# Mutating a minibinder against a DUF695 protein

The target is a DUF695 domain-containing protein from Bacteroidota.

Target sequence: MKIAILGWGSLLWQPKDLQFDKEIGWSENGPILPIEFARISKDGRLTLVITKDAKEVKEVKTYFAISNYKTLEEAVLNLAVREGSCSEQIGSYDKPENTFSKKVFFEKNILDWISNTDIDAVIWTNLGENWKIKNEDGEVIDTIVPNERVDYLKKLKNHKRALAEEYIRRTPTQIDTYYRRYIEKELDWKPIS

Starting binder, the first reference: NEARDFFIKLLAEADANKMEEQVKEIMDKVKDLNPKELVELIEYMLYLYPEDDDLSDDQREFIRQAALALIALLAKKEEEEAAQ

Predicted structure:
Amino acid sequence: MKIAILGWGSLLWQPKDLQFDKEIGWSENGPILPIEFARISKDGRLTLVITKDAKEVKEVKTYFAISNYKTLEEAVLNLAVREGSCSEQIGSYDKPENTFSKKVFFEKNILDWISNTDIDAVIWTNLGENWKIKNEDGEVIDTIVPNERVDYLKKLKNHKRALAEEYIRRTPTQIDTYYRRYIEKELDWKPIS
Amino acid sequence: NEARDFFIKLLAEADANKMEEQVKEIMDKVKDLNPKELVELIEYMLYLYPEDDDLSDDQREFIRQAALALIALLAKKEEEEAAQ
């Protein structure tokens, strides 16, 4: 079974424990998906997720790599380890079985892409939006609304600001999301490409 | 479930200075599990892994290393079954 792993964020520059074909590397010809900086992480980064916001999201062409694992189950487990998450937070489509994992969106976009390939299955990080800010103890200390995301970034200081800037600037220019131009304009956080 | 109980014991004692030994201990304990049993154990490990601040950094690192090792064992066993 040939299994693709989708990338649009830190998997591209920090694959860590991800087991993928490094000779082939990352292809720039992944599915077109609505991707946006819309998840506040514990370390302060505003990370990229698939989002359903209708007017303030832009579809972008994503990347993919080929898993070294030969079964969908192994590839899912490997991606879950790399993400520090459980397998339920990994989206998947099995082409032979015509089966999507639970709680996925934009199935048509995935189907349109994979039908034109020799790929048998595809997996991706299926995290949603998160607008809650937590302290070191994991307690929610604030919740912002989506239109405050640029102001959130402006208020970051010290180590959290450095991590957030690095993440956004390391995101490839092909991942040209709706809010990226606002972030670049307001913060001068331009891509490192 | 002997493998799960053994994993929980090692997790409680997770220590960066003993990490390689602890991973070897769990690998020796589970080496004869079939693929289905291995998947169930790995899923259990990963269920504990995300989002919760109850685990120490050493405990999270043990889960990461043990899960990676068990996934590699799973792949080897599935290759052996396919060759039969």
């Amino acid at each position: 079974m040939k299994i693709a792993i989708l990338g649009w964020g830190s998997l591209l520059w920090q694959p860590k424990d991800l087991q993928f074909d490094k000779e082939i590397g990352w292809s720039e010809n992944g599915p077109i998906l609505p991707i946006e900086f819309a998840r506040i992480s514990k370390d302060g980064r505003l990370t990229l997720v698939i989002t359903k916001d209708a007017k303030e999201v832009k579809e972008v062409k994503t990347y993919f790599a080929i898993s070294n694992y030969k079964t969908l189950e192994e590839a899912v487990l490997n991606l879950a380890v790399r993400e520090g998450s459980c397998s339920e937070q990994i989206g998947s489509y099995d082409k032979p079985e015509n089966t999507f994992s639970k709680k996925v969106f934009f199935e048509k976009n995935i189907l349109d892409w994979i039908s034109n390939t020799d790929i048998d299955a595809v997996i991706w990080t299926n995290l949603g939006e998160n607008w809650k800010i937590k302290n070191e103890d994991g307690e929610v200390i604030d919740t912002i609304v989506p239109n405050e995301r640029v102001d959130y970034l402006k208020k970051l200081k010290n180590h959290k600001r450095a991590l957030a800037e690095e993440y956004i600037r390391r995101t490839p220019t092909q991942i040209d999301t709706y809010y990226r131009r606002y972030i670049e304009k307001e913060l001068d956080w331009k891509p490192i490409s | 479930n002997e493998a799960r109980d053994f994993f929980i014991k090692l997790l409680a004692e997770a220590d960066a200075n003993k990490m390689e030994e602890q991973v070897k201990e769990i690998m020796d304990k589970v080496k004869d599990l079939n693929p289905k049993e291995l998947v169930e154990l790995i899923e259990y490990m990963l269920y504990l892994y995300p989002e919760d601040d109850d685990l120490s950094d050493d405990q999270r690192e043990f889960i990461r290393q043990a899960a990676l090792a068990l996934i590699a064992l799973l792949a080897k066993k599935e290759e052996e079954e396919a060759a039969q």

All structures and outcomes here are computed predictions, unconfirmed by experiment.

## 1. Leu46Asp and Leu68Gln

How does the binder carrying Leu46Asp and Leu68Gln compare with the reference in predicted affinity?

Result: It falls far short. In the reference, Leu46 on helix 3 and Leu68 on helix 4 both rest against target Val81, with Leu68 also reaching target Asp17. Neither polar replacement holds a steady contact, and the binder sits differently, suggesting that Val81 needs nonpolar partners.

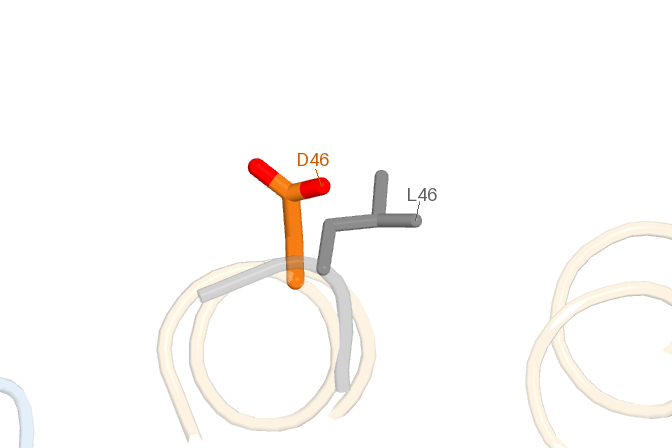
Leu46Asp, with the old binder overlaid on the new pose, the old side chain gray and the new orange; target residues, blue elsewhere, are too distant to appear. Only one of the repeated predictions is pictured each time, with dashes for its possible hydrogen bonds; the discussion ignores those that don't recur across predictions.

## 2. Glu43Gln and Ala67Met

Do Glu43Gln and Ala67Met help or hurt predicted binding?

Result: They hurt. On helix 3, Glu43 lies against target Leu77 and hydrogen-bonds to target Ser87, whereas glutamine only grazes them. Met67 on helix 4 gains packing against target Val81, and binder Leu46 against target Ala80, but these apparently do not compensate.

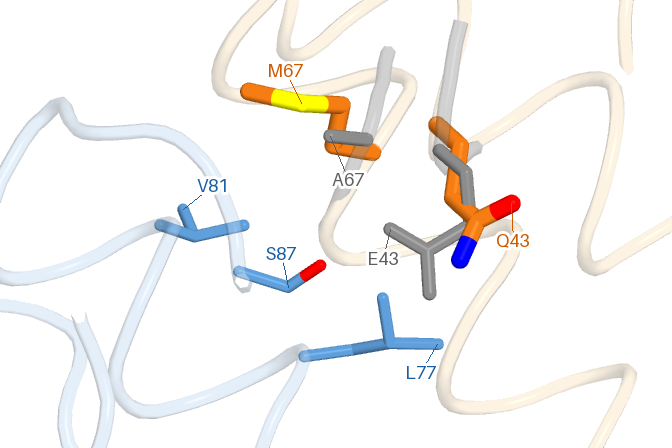
Glu43Gln and Ala67Met with target Leu77, Val81 and Ser87.

## 3. Val39Lys and Ile71Phe

Do Val39Lys and Ile71Phe make the modelled binder stickier?

Result: No, far less sticky. Val39 on helix 3 normally meets target Glu73, and Ile71 on helix 4 meets target Tyr69 and Leu77. Lysine could in principle pair with the glutamate, and phenylalanine may be too bulky, but the mutant cannot be placed reliably enough to tell.

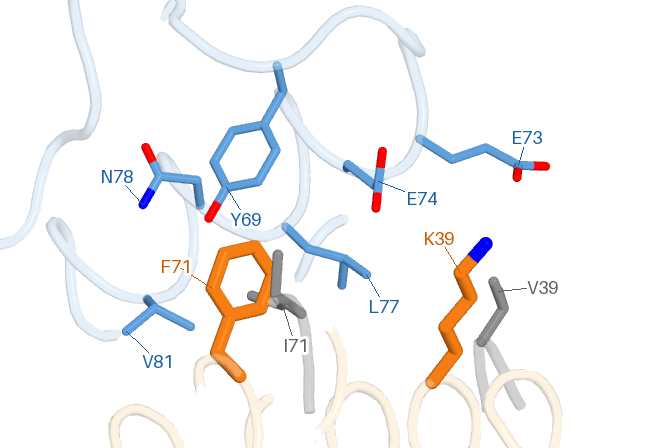
Val39Lys and Ile71Phe with target Tyr69, Glu73 and Leu77.

## 4. Ile71Phe and Leu74Trp

How do Ile71Phe and Leu74Trp affect predicted recognition of the target?

Result: Recognition suffers badly. Both enlarge helix 4 side chains that already touch the target, Leu74 doing so at target Glu74. Crowding is plausible, though no dependable binding arrangement emerges to show it.

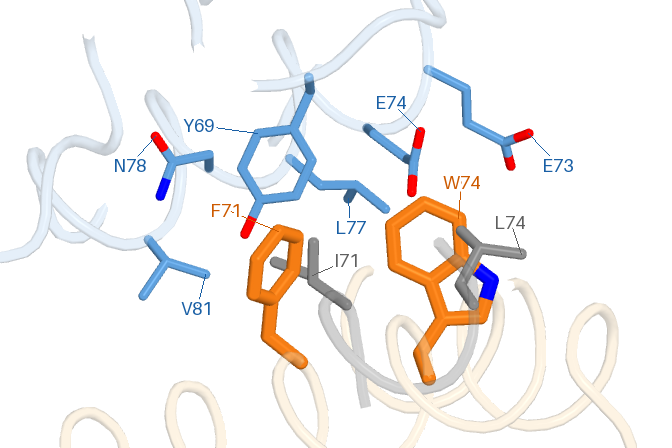
Ile71Phe and Leu74Trp with target Tyr69, Glu74 and Leu77.

## 5. Tyr49Asn and Ala72Asp

Do Tyr49Asn and Ala72Asp make this a weaker binder?

Result: No, predicted binding is about the same. Tyr49 on helix 3 covers target Val81 and Gly84, while the smaller asparagine just brushes Gly84. On helix 4, Asp72 turns a faint contact with target Tyr69 into a hydrogen bond. Loss and gain may cancel, and the starting design remains the reference.

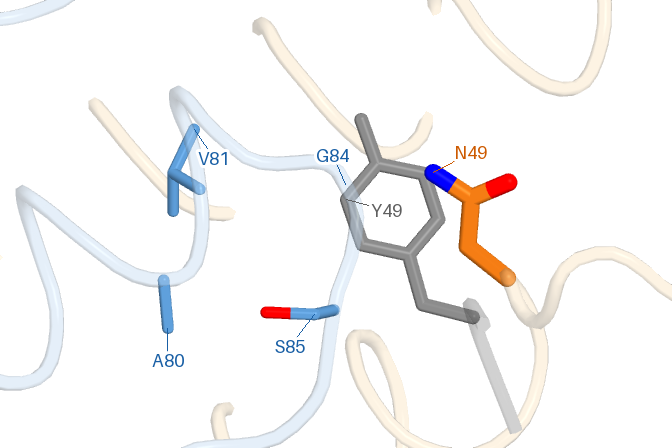
Tyr49Asn with target Ala80, Val81, Gly84 and Ser85.

## 6. Glu21Arg and Tyr47Arg

How does the mutant with Glu21Arg and Tyr47Arg compare in predicted affinity?

Result: It outperforms the reference, and both mutations are kept. Tyr47 on helix 3 hardly reaches target Cys86, whereas the long, positive arginine forms a salt bridge with target Glu88. Binder Leu46 also gains contact with Cys86. Position 21 on helix 2 has no stable target contact before or after, so Arg47 is the likelier contributor, though it is not tested alone.

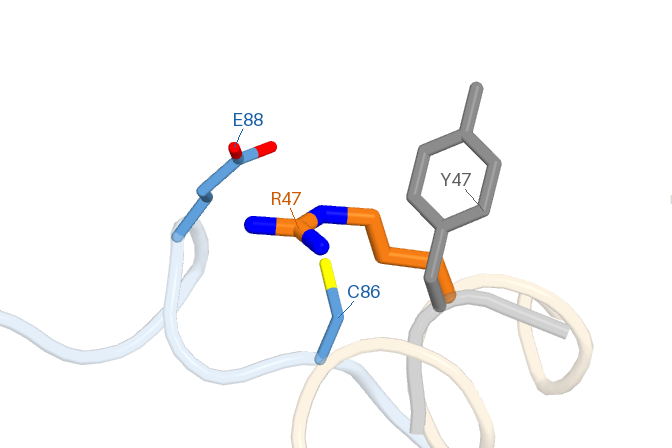
Tyr47Arg with target Cys86 and Glu88.

## 7. Ile26Leu and Pro50Trp

Do Ile26Leu and Pro50Trp help or hurt predicted binding?

Result: They help, and both join the reference. Pro50 on helix 3 only skims target Gly84, but tryptophan spreads across target Ser85, Cys86, Gln89 and Leu127. Its broad rings plausibly cover loop surface that proline leaves open. Position 26 on helix 2 makes no lasting target contact either way, although an indirect effect is possible.

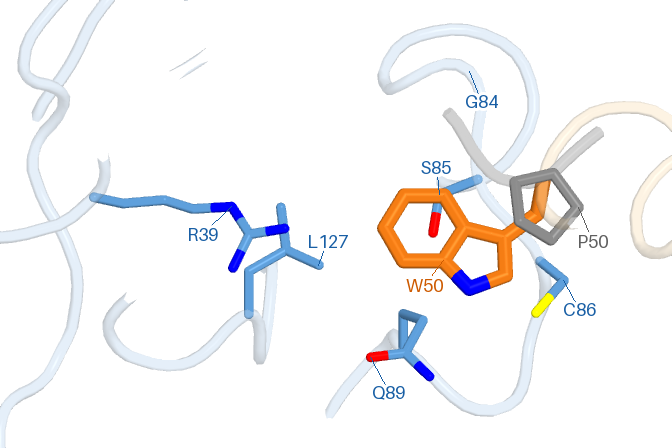
Pro50Trp with target Ser85, Cys86, Gln89 and Leu127.

## 8. Arg47Lys and Ala75Leu

Are Arg47Lys and Ala75Leu expected to make the binder stickier?

Result: No, much less sticky. Lys47 preserves the salt bridge to target Glu88. On helix 4, Ala75 sits against target Tyr69, while leucine instead meets target Glu74, with a backbone hydrogen bond. Leucine may fit poorly here, but the contacts do not explain so large a drop.

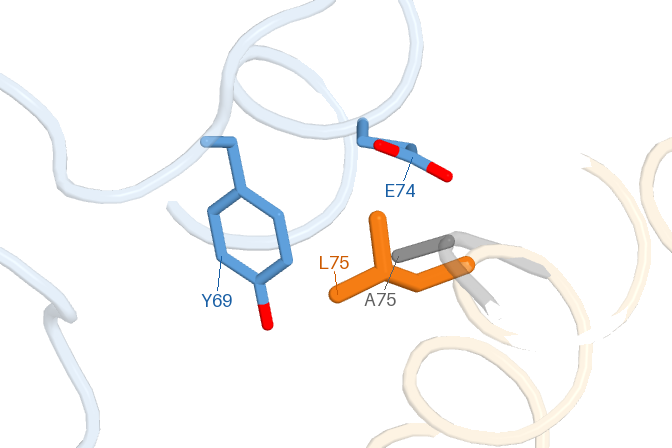
Ala75Leu with target Tyr69 and Glu74.

## 9. Val39Ala and Glu78Asn

What do Val39Ala and Glu78Asn do to predicted recognition?

Result: Recognition improves, and this mutant becomes the reference. Binder Glu78 on helix 4 lies near target Glu73 and Glu74, all negatively charged. Neutral asparagine presumably relieves that repulsion, and it hydrogen-bonds to Glu74. The shorter Ala39 nearly loses touch with Glu73.

Elsewhere, binder Glu43 leaves target Leu77 to engage target Ser87 more fully, including its backbone, and binder Asp53 gains a salt bridge to target Lys42. Either mutation could contribute to these shifts.

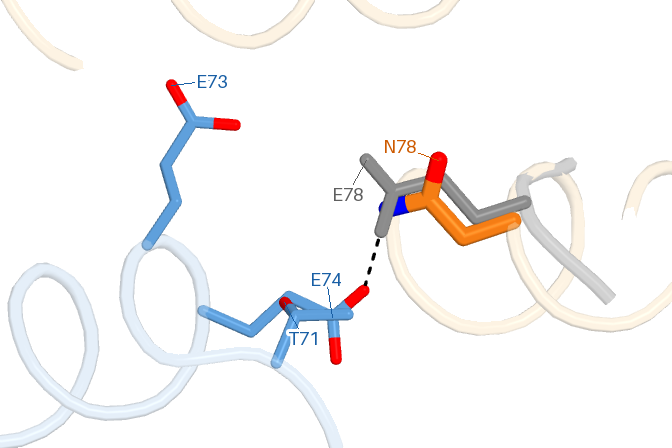
Glu78Asn with target Thr71, Glu73 and Glu74.

## 10. Trp50Thr and Leu68Trp

Do Trp50Thr and Leu68Trp weaken predicted binding?

Result: Yes, greatly. Thr50 trades tryptophan's broad coverage for a hydrogen bond to the backbone of target Cys86. Trp68 touches target Asp17 and Gln19 but gives up Val81, and binder Asp53 loses its salt bridge. Lost nonpolar packing at either site could be responsible.

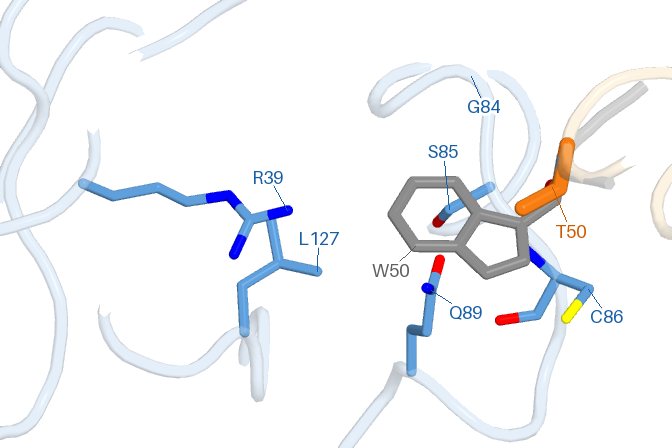
Trp50Thr with target Ser85, Cys86, Gln89 and Leu127.

## 11. Leu68Asn and Asn78Arg

How does predicted affinity with Leu68Asn and Asn78Arg compare with that of the reference?

Result: It falls short. Asn68 still meets target Asp17 and Val81 and adds a hydrogen bond to the target's own Asn78. Binder Arg78 exchanges the hydrogen bond to target Glu74 for a salt bridge to Glu73. These contacts look favorable, so the cost may lie in burying a polar amide beside Val81.

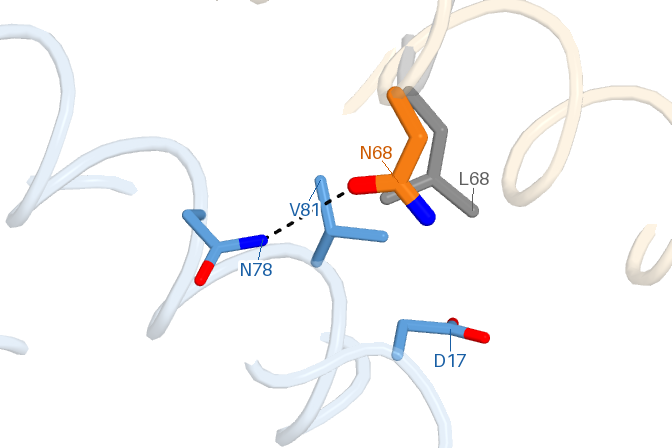
Leu68Asn with target Asp17, Asn78 and Val81.

## 12. Leu68Lys and Asn78Arg

Do Leu68Lys and Asn78Arg help or hurt modelled binding?

Result: They hurt. Lys68 forms a salt bridge with target Asp17, and Arg78 pairs with target Glu73 and Glu74. However, position 68 loses target Val81, and the new charge pairs may be worth less than leucine's nonpolar contact.

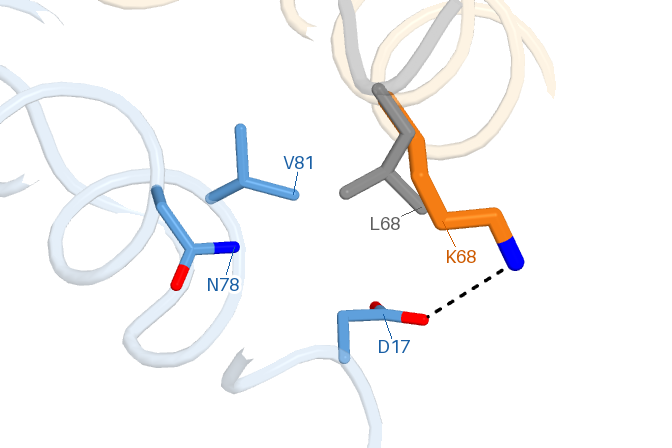
Leu68Lys with target Asp17, Asn78 and Val81.

## 13. Leu46Phe and Leu74Tyr

Do Leu46Phe and Leu74Tyr make the binder stickier?

Result: No, it is predicted to be far less sticky. In the reference, Leu46 nestles against target Val81 and Cys86, and Leu74 against target Glu74. Rigid aromatic rings may overfill these sites, but the mutant's placement is too uncertain to identify a cause.

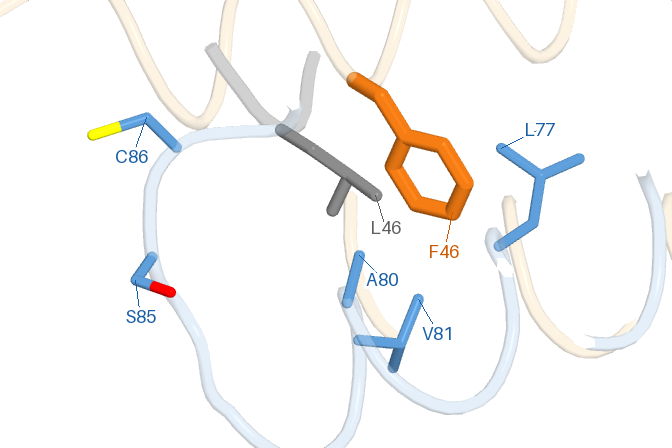
Leu46Phe with target Leu77, Ala80, Val81 and Cys86.

## 14. Arg47Leu and Ile71Tyr

How do Arg47Leu and Ile71Tyr change computed recognition?

Result: Recognition suffers severely, and no trustworthy complex emerges. In the current reference, Arg47 only grazes target Cys86, while Ile71 still rests on target Tyr69 and Leu77. The outcome echoes both Ile71Phe mutants, suggesting without proving that an aromatic ring fits poorly here.

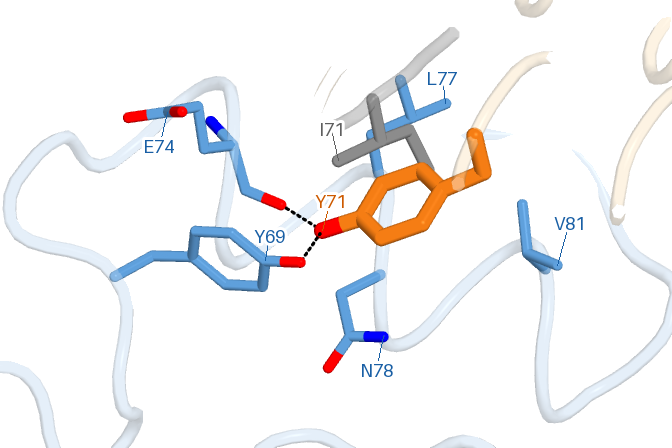
Ile71Tyr with target Tyr69, Glu74 and Leu77.

## 15. Glu43Tyr and Arg47Glu

Do Glu43Tyr and Arg47Glu make this a weaker binder?

Result: Yes, it is predicted to be weaker. Tyr43 lies against target Glu73, Leu77 and Ser87 and hydrogen-bonds to Glu73, but glutamate's hydrogen bonds to Ser87 disappear, as does binder Asp53's salt bridge. Glu47, like arginine, scarcely meets target Cys86. The lost polar bonds may matter, as may placing an acid near target Glu88.

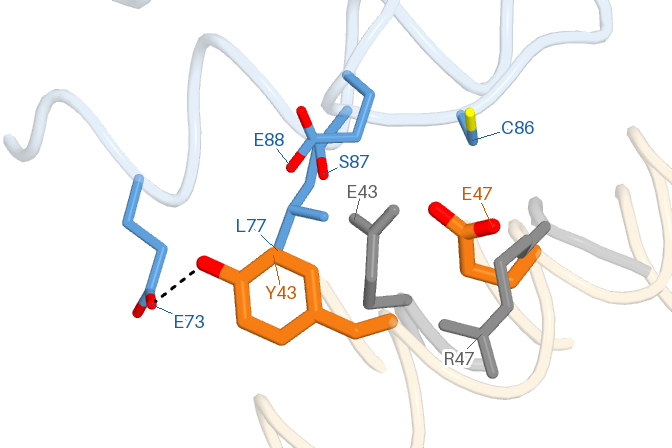
Glu43Tyr and Arg47Glu with target Glu73, Leu77, Cys86, Ser87 and Glu88.

## 16. Leu68Lys and Ala75Lys

Where does the mutant with Leu68Lys and Ala75Lys stand in predicted affinity?

Result: It trails the reference. Lys68 again gains a salt bridge to target Asp17 while losing Val81. Lys75 contacts target Tyr69 and Glu74, just as alanine now does, so the missing Val81 contact is again a plausible cause.

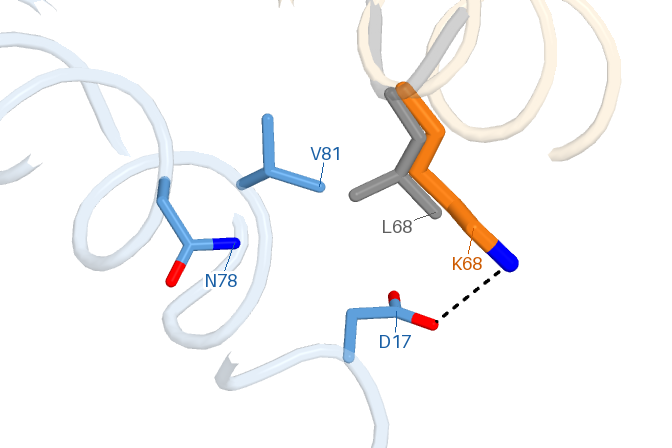
Leu68Lys with target Asp17, Asn78 and Val81.

## 17. Arg64Ile and Ala67Met

Do Arg64Ile and Ala67Met help or hurt predicted binding?

Result: They hurt greatly. Arg64 on helix 4 forms a salt bridge with target Asp17, which isoleucine cannot do. Both new side chains settle against target Val81, while binder Glu43 loses part of its contact with target Ser87 and binder Leu46 leaves target Cys86. Extra packing around Val81 apparently cannot replace these interactions.

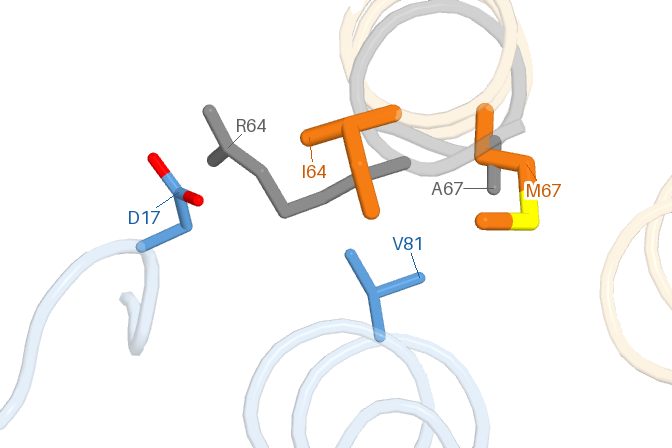
Arg64Ile and Ala67Met with target Asp17 and Val81.

## The final design and what the target wants

The best design is mutant 9, carrying Glu21Arg, Ile26Leu, Val39Ala, Tyr47Arg, Pro50Trp and Glu78Asn. It is predicted to bind far better than the starting design, and its interface is modelled with confidence.

Final sequence: NEARDFFIKLLAEADANKMERQVKELMDKVKDLNPKELAELIEYMLRLYWEDDDLSDDQREFIRQAALALIALLAKKNEEEAAQ

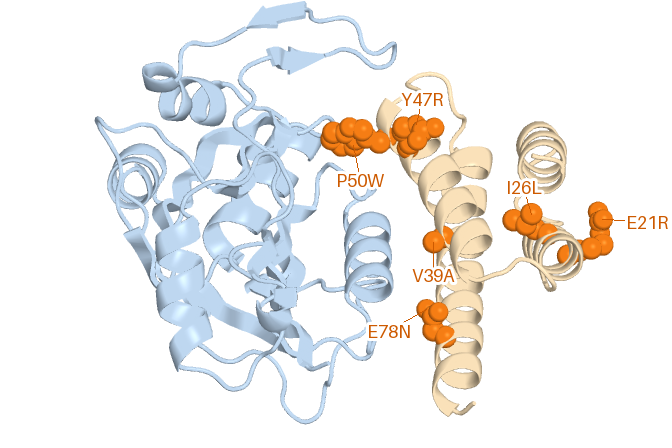
The final complex, with the target pale blue, the binder pale orange and side chains that differ from the start as orange spheres.

Binder helices 3 and 4 carry the interface. Because mutations come in pairs, preferences at individual positions are inferences. The predictions favor an aliphatic core: Leu46 and Leu68 on target Val81, and Ile42 and Ile71 on target Leu77. Beside it, they favor a broad aromatic at position 50 against the target's loops, with Leu74 and a small Ala75 near target Glu74.

Around that core, they favor matched polar groups: binder Glu43 with target Ser87, Asp53 with target Lys42, Arg64 with target Asp17, and neutral Asn78 with target Glu74. Arginine suits position 47, although its salt bridge does not persist.

The predictions argue against polar replacements for binder Leu46 or Leu68, aromatic rings at binder positions 46, 68, 71 and 74, and an acid at 78. New hydrogen bonds and salt bridges do not appear to repay the loss of well-fitted nonpolar packing.